Target, an ASCH domain-containing protein from Agromyces agglutinans: MLGLVLDGAKRATASLVAEFAIEGQPLPRIGGHWIACDSTGRPRVILRSIELRIARFGDVDAAFAYDEGEDDRTLESWRENHRRYWQRVAPTLGFEWTEQHEIVLERFEVAWTAE

Starting antibody Fv, heavy and light chains: VH: QVQLQESGPGLVKPSETLSLTCTVSGGPSLSRSSLLGWIRQPPGKGLEWIGSISLSGSTSYNPSLKSRVTISVDTSKNQFSLKMNSMTAADTAVYYCARYDMRSRGSLFFYMIESIPYWGQGTLVTVSS VL: QSALTQPPSVSGAPGQRVAISCTGSSASPEDFFIAHWYQQLPRTAPKLLIYGNDNRHSGVPDRFSGSQSGTSASLVITGLQPEDEADYFCQSFELRRQATVFGTGTKVTVL

The predicted pose of the binder on its target:
Amino acid sequence: MLGLVLDGAKRATASLVAEFAIEGQPLPRIGGHWIACDSTGRPRVILRSIELRIARFGDVDAAFAYDEGEDDRTLESWRENHRRYWQRVAPTLGFEWTEQHEIVLERFEVAWTAE
Amino acid sequence: QVQLQESGPGLVKPSETLSLTCTVSGGPSLSRSSLLGWIRQPPGKGLEWIGSISLSGSTSYNPSLKSRVTISVDTSKNQFSLKMNSMTAADTAVYYCARYDMRSRGSLFFYMIESIPYWGQGTLVTVSS
Amino acid sequence: QSALTQPPSVSGAPGQRVAISCTGSSASPEDFFIAHWYQQLPRTAPKLLIYGNDNRHSGVPDRFSGSQSGTSASLVITGLQPEDEADYFCQSFELRRQATVFGTGTKVTVL
């Protein structure tokens, strides 16, 4: 998954607004930096948020699904995978998933990477 | 609340090996995305990072200490440990264990807010004959 | 190990403003500079105040704020209180070395 970011195929991610609230964290900001970890939990790359939008599940468009760069990059696949994912994790965060929950749609670029 | 507690001897003889253990409690069990660290502070001086370990066993060490430091983790006990060989009087310090802030972002990301919100209370280790 | 440069001490009267600088070392100034700040009271562990340059950790009063420009960061305490007398450390992370780097520390004295 981090390999997709480094290859340029993955340049967006989607998070529930509720996740930030539960963790006590501010929402991302344009120009904000964050450090993505590899599968072993080691920090590897600095990302910079370049576009942010709050939307509901049904408002996500095909361009965003393509930029998220996961699976076959289609909106249909994006919806099925994220519905399944959020149905599984929302109860663990203390709520039931519905398509009315707000989603942070974030586009990012690689700001720095270690060789 | 995440809590960390150091345990081990407070006195070590010169040339011997320090062995400390940190127990993590009061929060989610250690996960494969956790990053854990050891930091020391000689009396009246600043903080010196010793090293870190992920739950996969991936380690990083301060280059000035690397030749004599080993950090390991035991996820079944929620513990991680520090061994430091060839102790000298210069190694007298308060030793802290720590847990970095690591969170999820989106369905497939873990990210590190490379800050350290969780510290043990510290244990003084004196190197003296 | 490289250290981030901080002034050894700053002082101010109650109610005043003090600022503490944190400057990247000569070892690797090209890395993206993200600073975190800790308060350390005597005989206690460091306590996280500011993370990610400008985010206050939970429970930290709003008189503490942080900022960053280039390879330098700043912690500002406004409305200085007697309980703010402590040591303050900045901290960064060097991705190339996978290393945590602490600043040299600043003692804040409340006059």

The site centres on the target strand from H33 to C37 and the loop from T40 to P43. Heavy CDR-H3 pairs backbone to backbone with target I35 and C37, and sets heavy F109 among target M1, V5, W34 and F108. The light chain covers target P43, I46 and W112.

All structures and binding outcomes here are computed, and none comes from an assay. Numbering runs sequentially along each chain, not by an antibody scheme. The baseline is the best design so far.

Q: Light D31, in CDR-L1, grazes target W112. What does D31N do?

A: Computed binding is about the same, so the starting design remains the baseline. The asparagine finds no steady partner, suggesting that this peripheral charge matters little.

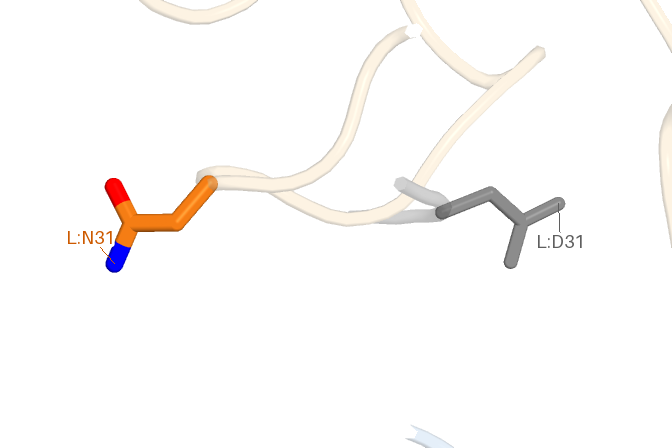
Light D31N, with no target residue near enough to draw; close-ups show old side chains gray, new ones orange and target residues blue. Here and below, any dashes link polar atoms that lie close in one sampled model; the discussion ignores those that don't recur across predictions.

Q: Heavy S52, in CDR-H2, hydrogen-bonds to target R42, and the backbone of heavy G106, in CDR-H3, bonds to target S15. How does S52G/G106V fare?

A: It is predicted to weaken binding greatly and is dropped. No reliable pose emerges. Glycine removes a bonding hydroxyl and valine may crowd a close backbone approach, so either swap could be responsible.

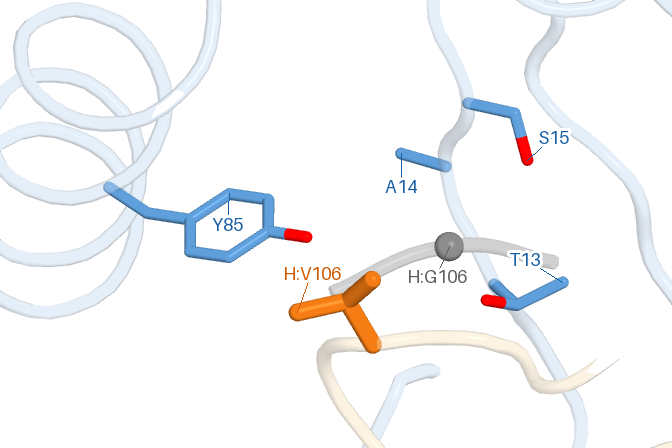
Heavy G106V with target T13, A14, S15 and Y85.

Q: Heavy S60 brushes target R42, and light N55 brushes target P26 and R29. What follows from heavy S60R/light N55T?

A: Expected affinity holds level, and the baseline stands. The arginine rests on target P43, while the threonine only skims P26. Extra contact at this rim seems to add little.

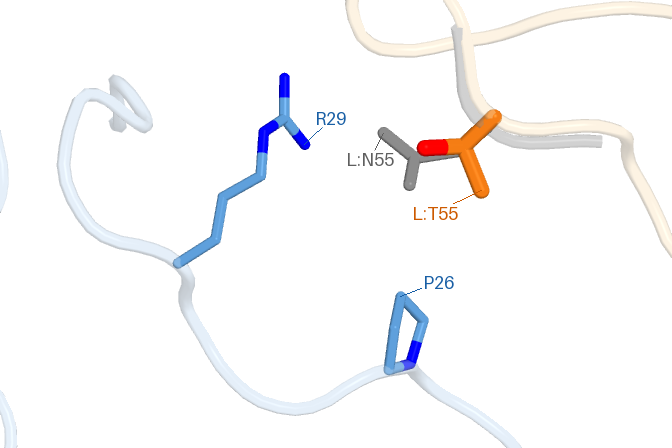
Light N55T with target P26 and R29.

Q: Heavy D101, in CDR-H3, makes faint contact with target Q25. What about D101N?

A: Computed binding hardly moves, and the swap is not kept. Asparagine meets Q25 just as faintly, so the negative charge appears dispensable.

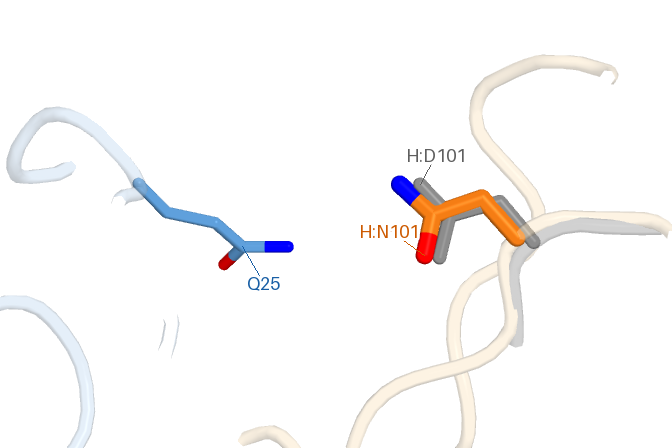
Heavy D101N with target Q25.

Q: In CDR-H3, heavy L108 lies against target M1 and E70, and heavy F110 shares a backbone bond with target C37. What happens with L108K/F110I?

A: The pair is expected to enhance affinity and becomes the baseline. Lysine keeps the leucine's partners and brings positive charge near acidic E70, though without a salt bridge. Isoleucine, a good strand former, keeps the backbone bond and also packs against C37. Either may help.

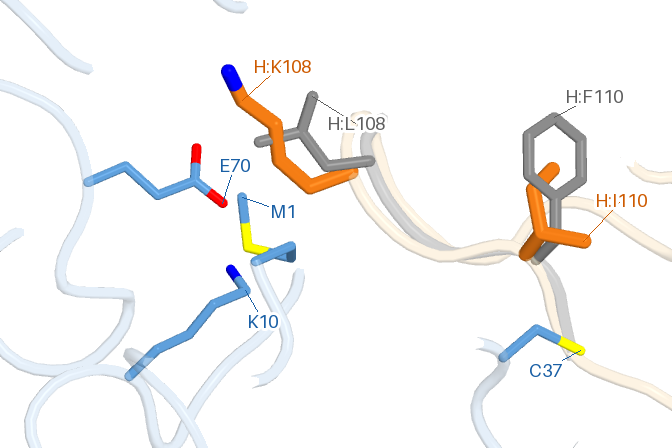
Heavy L108K/F110I with target M1, K10, C37 and E70.

Q: Heavy T59 grazes target R42, while heavy R105 lies on target P28 and W34 and forms a salt bridge with E106. What does T59E/R105I bring?

A: Computed binding goes down, and both swaps are discarded. The glutamate has no lasting contact, and the isoleucine turns to the target helix at E19, F20 and E23. Losing the salt bridge is a plausible cause, although CDR-H2 also loses hydrogen bonds to target T40 and R42.

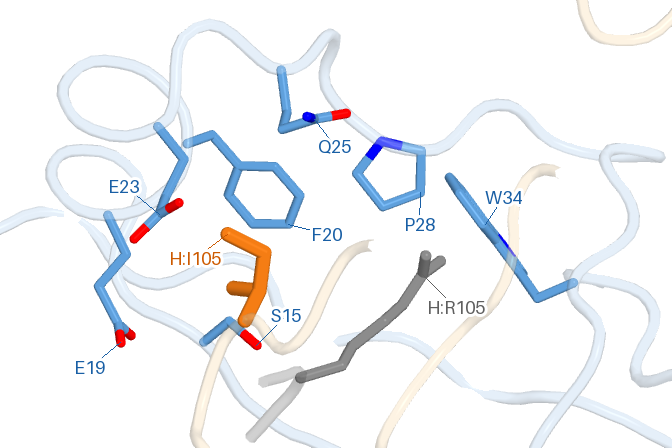
Heavy R105I with nearby target residues, including E19, F20, E23, P28 and W34.

Q: Light D31 has no steady partner, and light Y51, in the framework, skims target G24, Q25 and P26. How does D31G/Y51R compare?

A: Predicted binding is essentially unchanged, as is the baseline. The glycine stays out of contact, and the arginine bonds to the backbone of target G24. An exposed hydrogen bond may gain little because it competes with water.

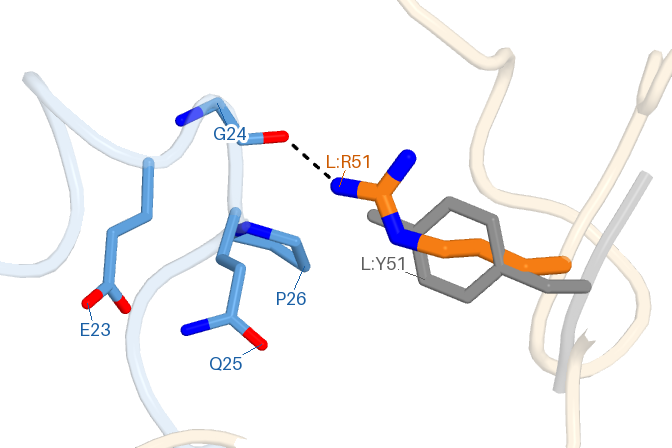
Light Y51R with target E23, G24, Q25 and P26.

Q: Heavy R105 bridges to target E106, and light F93, in CDR-L3, rests on target P43. What comes of heavy R105D/light F93D?

A: The design is predicted to impair binding severely and is set aside. It has no dependable pose. One aspartate could repel E106 and the other replaces a nonpolar contact with charge, so both are suspects.

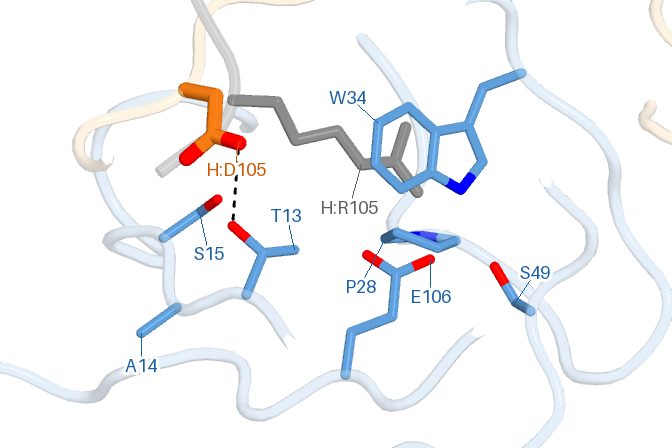
Heavy R105D with nearby target residues, including P28, W34 and E106.

Q: Heavy E114 leans on target I35, and light S28 has no regular contact. What is the effect of heavy E114V/light S28L?

A: Expected affinity stays much the same, and neither swap is kept. The shorter valine scarcely reaches I35 and the leucine finds no partner, so the added hydrophobicity probably goes unused.

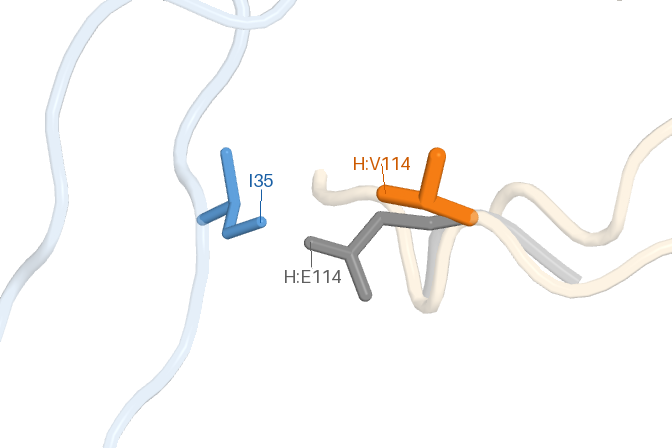
Heavy E114V with target I35.

Q: Heavy M112 pairs its backbone with target I35 and packs against P43. What does M112F do?

A: This swap is predicted to strengthen binding and joins the baseline. Phenylalanine keeps those contacts and adds packing on I35, although light D54 loses its salt bridge to target R29. The rigid ring likely covers this nonpolar patch better than flexible methionine.

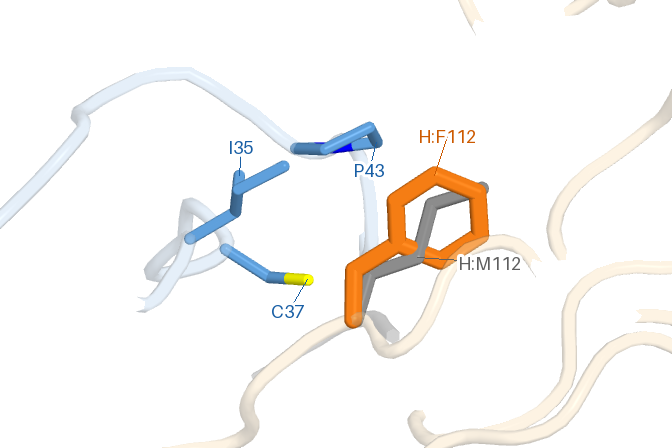
Heavy M112F with target I35, C37 and P43.

Q: Heavy S115 and P117, late in CDR-H3, have no steady hold on the target. What about S115Y/P117D?

A: Computed binding goes up, and both are carried forward. The longer tyrosine hydrogen-bonds to target Q25, while the aspartate stays out of contact. The new bond may explain the gain, but replacing proline could also reshape the loop.

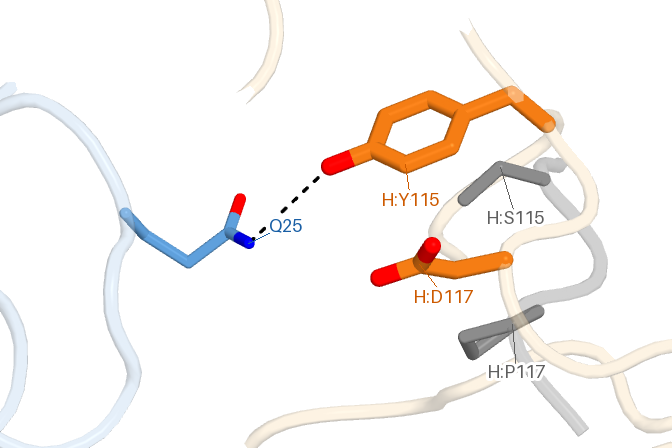
Heavy S115Y/P117D with target Q25.

Q: Heavy D101 now lacks a steady contact, and the backbone of heavy G106 bonds to target S15 and Y85. How does D101R/G106R fare?

A: It is expected to reduce affinity sharply, so the baseline stays. The pose shifts. Heavy R101 forms a salt bridge with target E23, but heavy R106 loses the glycine's bonds and only brushes A14 and Y85. There may be no room for its side chain.

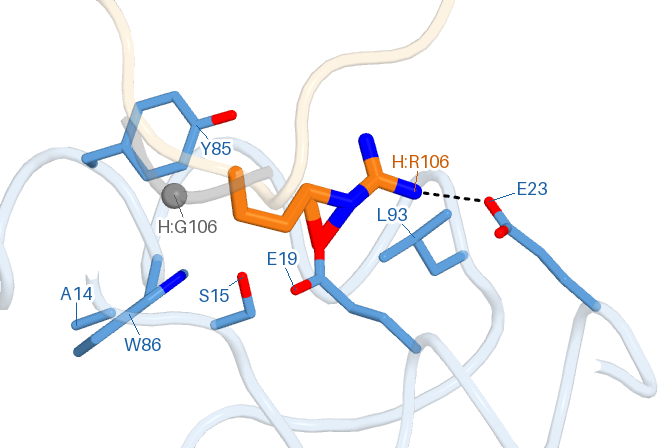
Heavy G106R with nearby target residues, including A14, S15 and Y85.

Q: Neither heavy D101 nor light D31 contacts the target steadily. What happens with heavy D101R/light D31S?

A: Computed binding goes down steeply, and the design is dropped. The arginine bonds to the backbone of target E23, and the serine has no partner. Bonds from heavy S56, R105 and G106 to target T40, T13 and Y85 disappear, but the contacts do not clearly explain so large a fall.

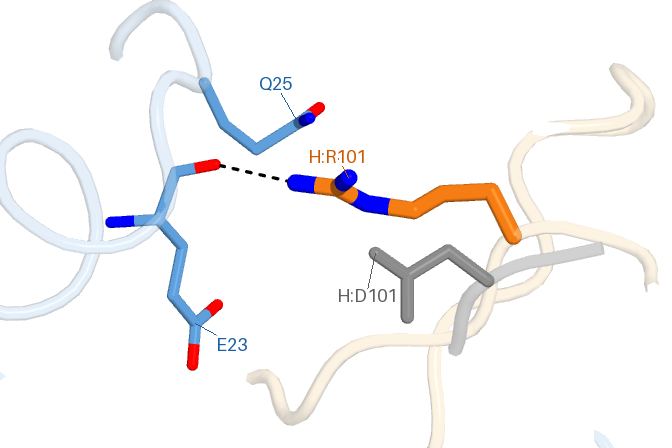
Heavy D101R with target E23 and Q25.

Q: Heavy R103 forms a salt bridge with target E23, and heavy F112 bonds to I35 and covers I35 and P43. What does R103K/F112W bring?

A: The pair is predicted to weaken binding greatly and is not kept. Lysine touches target E23 and Q25 without the salt bridge. Tryptophan packs on target W34 and I35 but loses P43 and the backbone bond, perhaps because it is too bulky. Either change could be costly.

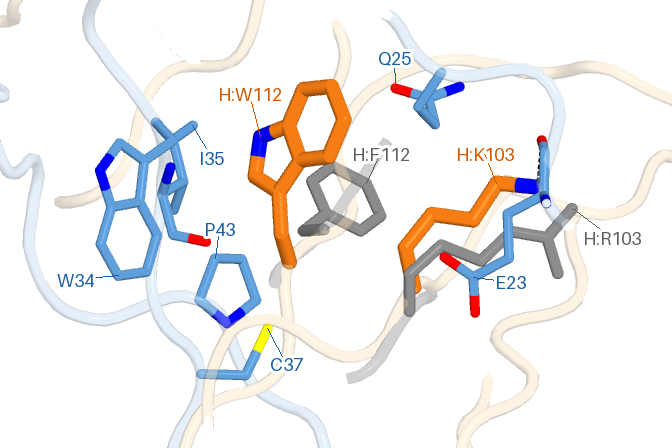
Heavy R103K/F112W with target E23, Q25, W34, I35, C37 and P43.

Q: Heavy R32, in CDR-H1, has no steady partner, while heavy G106 bonds to target S15 and Y85. How does R32K/G106M compare?

A: It is predicted to impair binding heavily, leaving the baseline in place. The lysine stays out of contact. Methionine loses the backbone bonds and merely grazes target T13, A14, E68 and Y85. Valine, arginine and methionine here all accompany large predicted losses, suggesting a need for glycine, though none is tested alone.

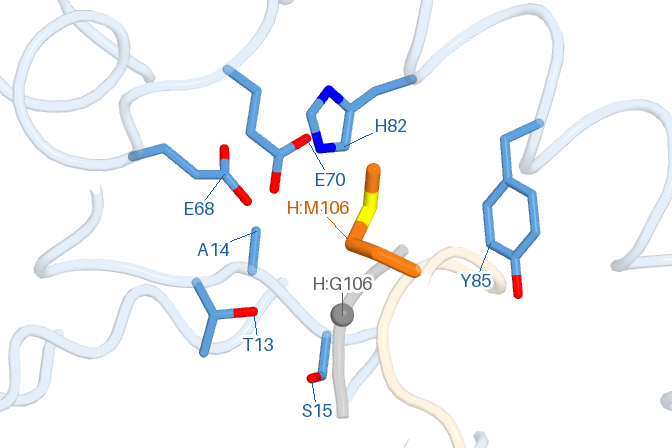
Heavy G106M with nearby target residues, including T13, A14, E68 and Y85.

Q: Heavy D101 has no lasting contact, and heavy I110 both packs against target C37 and bonds to its backbone. What follows from D101R/I110Y?

A: The design is expected to enhance affinity and becomes the baseline. The arginine has no steady partner, and the tyrosine keeps only the backbone bond. Elsewhere, heavy S34, L35 and S58 engage target G41, P43 and R42, so a subtle reseating may help. D101R also appears in designs with large predicted losses, so its effect may depend on the accompanying swap.

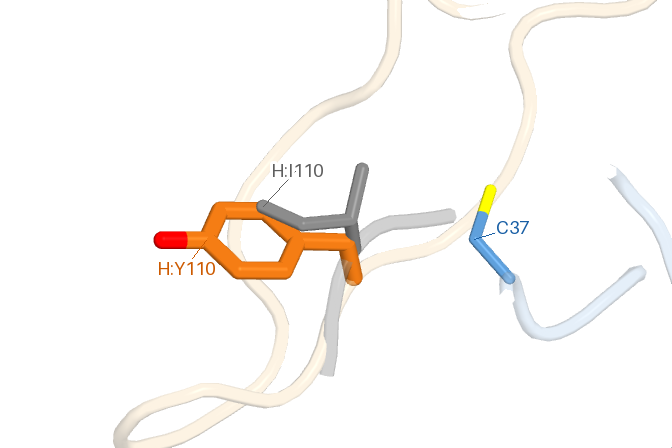
Heavy I110Y with target C37.

The best design carries heavy D101R/L108K/F110Y/M112F/S115Y/P117D and the original light chain. Its predicted binding is far stronger than at the start, with a confidently modelled interface.

Final sequences: VH: QVQLQESGPGLVKPSETLSLTCTVSGGPSLSRSSLLGWIRQPPGKGLEWIGSISLSGSTSYNPSLKSRVTISVDTSKNQFSLKMNSMTAADTAVYYCARYRMRSRGSKFYYFIEYIDYWGQGTLVTVSS VL: QSALTQPPSVSGAPGQRVAISCTGSSASPEDFFIAHWYQQLPRTAPKLLIYGNDNRHSGVPDRFSGSQSGTSASLVITGLQPEDEADYFCQSFELRRQATVFGTGTKVTVL

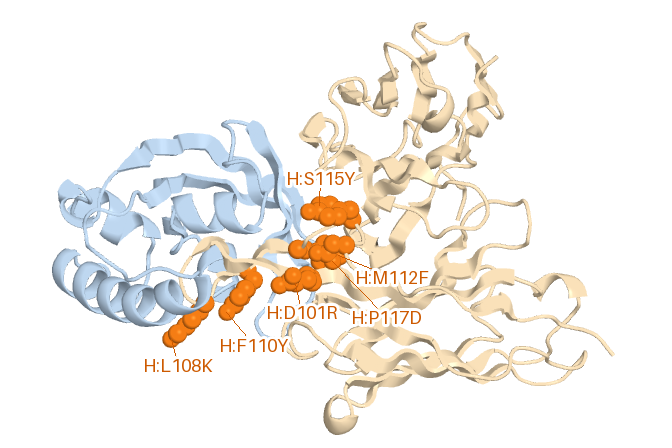
The final complex, target pale blue and binder pale orange, with side chains that differ from the start as orange spheres.

For this target, the predictions favor a CDR-H3 whose heavy positions 110 and 112 pair with the backbone of target C37 and I35. Heavy 110 accepts several bulky side chains, while heavy 112 does best with phenylalanine over target I35 and P43. Heavy F109, never varied, fills the largely nonpolar patch around target V5, W34 and F108. Light F32, F93 and L95 extend the nonpolar cover across target P43 and I46.

Around this core, the favored designs keep arginines at heavy 103 and 105 for target E23 and E106, glycine at heavy 106 against target S15, and tyrosine at heavy 115 for target Q25, though the evidence comes from paired swaps. The predictions argue against a side chain at heavy 106, loss of either salt bridge, tryptophan at heavy 112 and aspartate at light 93. Rim swaps mostly offer little, and arginine at heavy 101 needs checking in each new combination.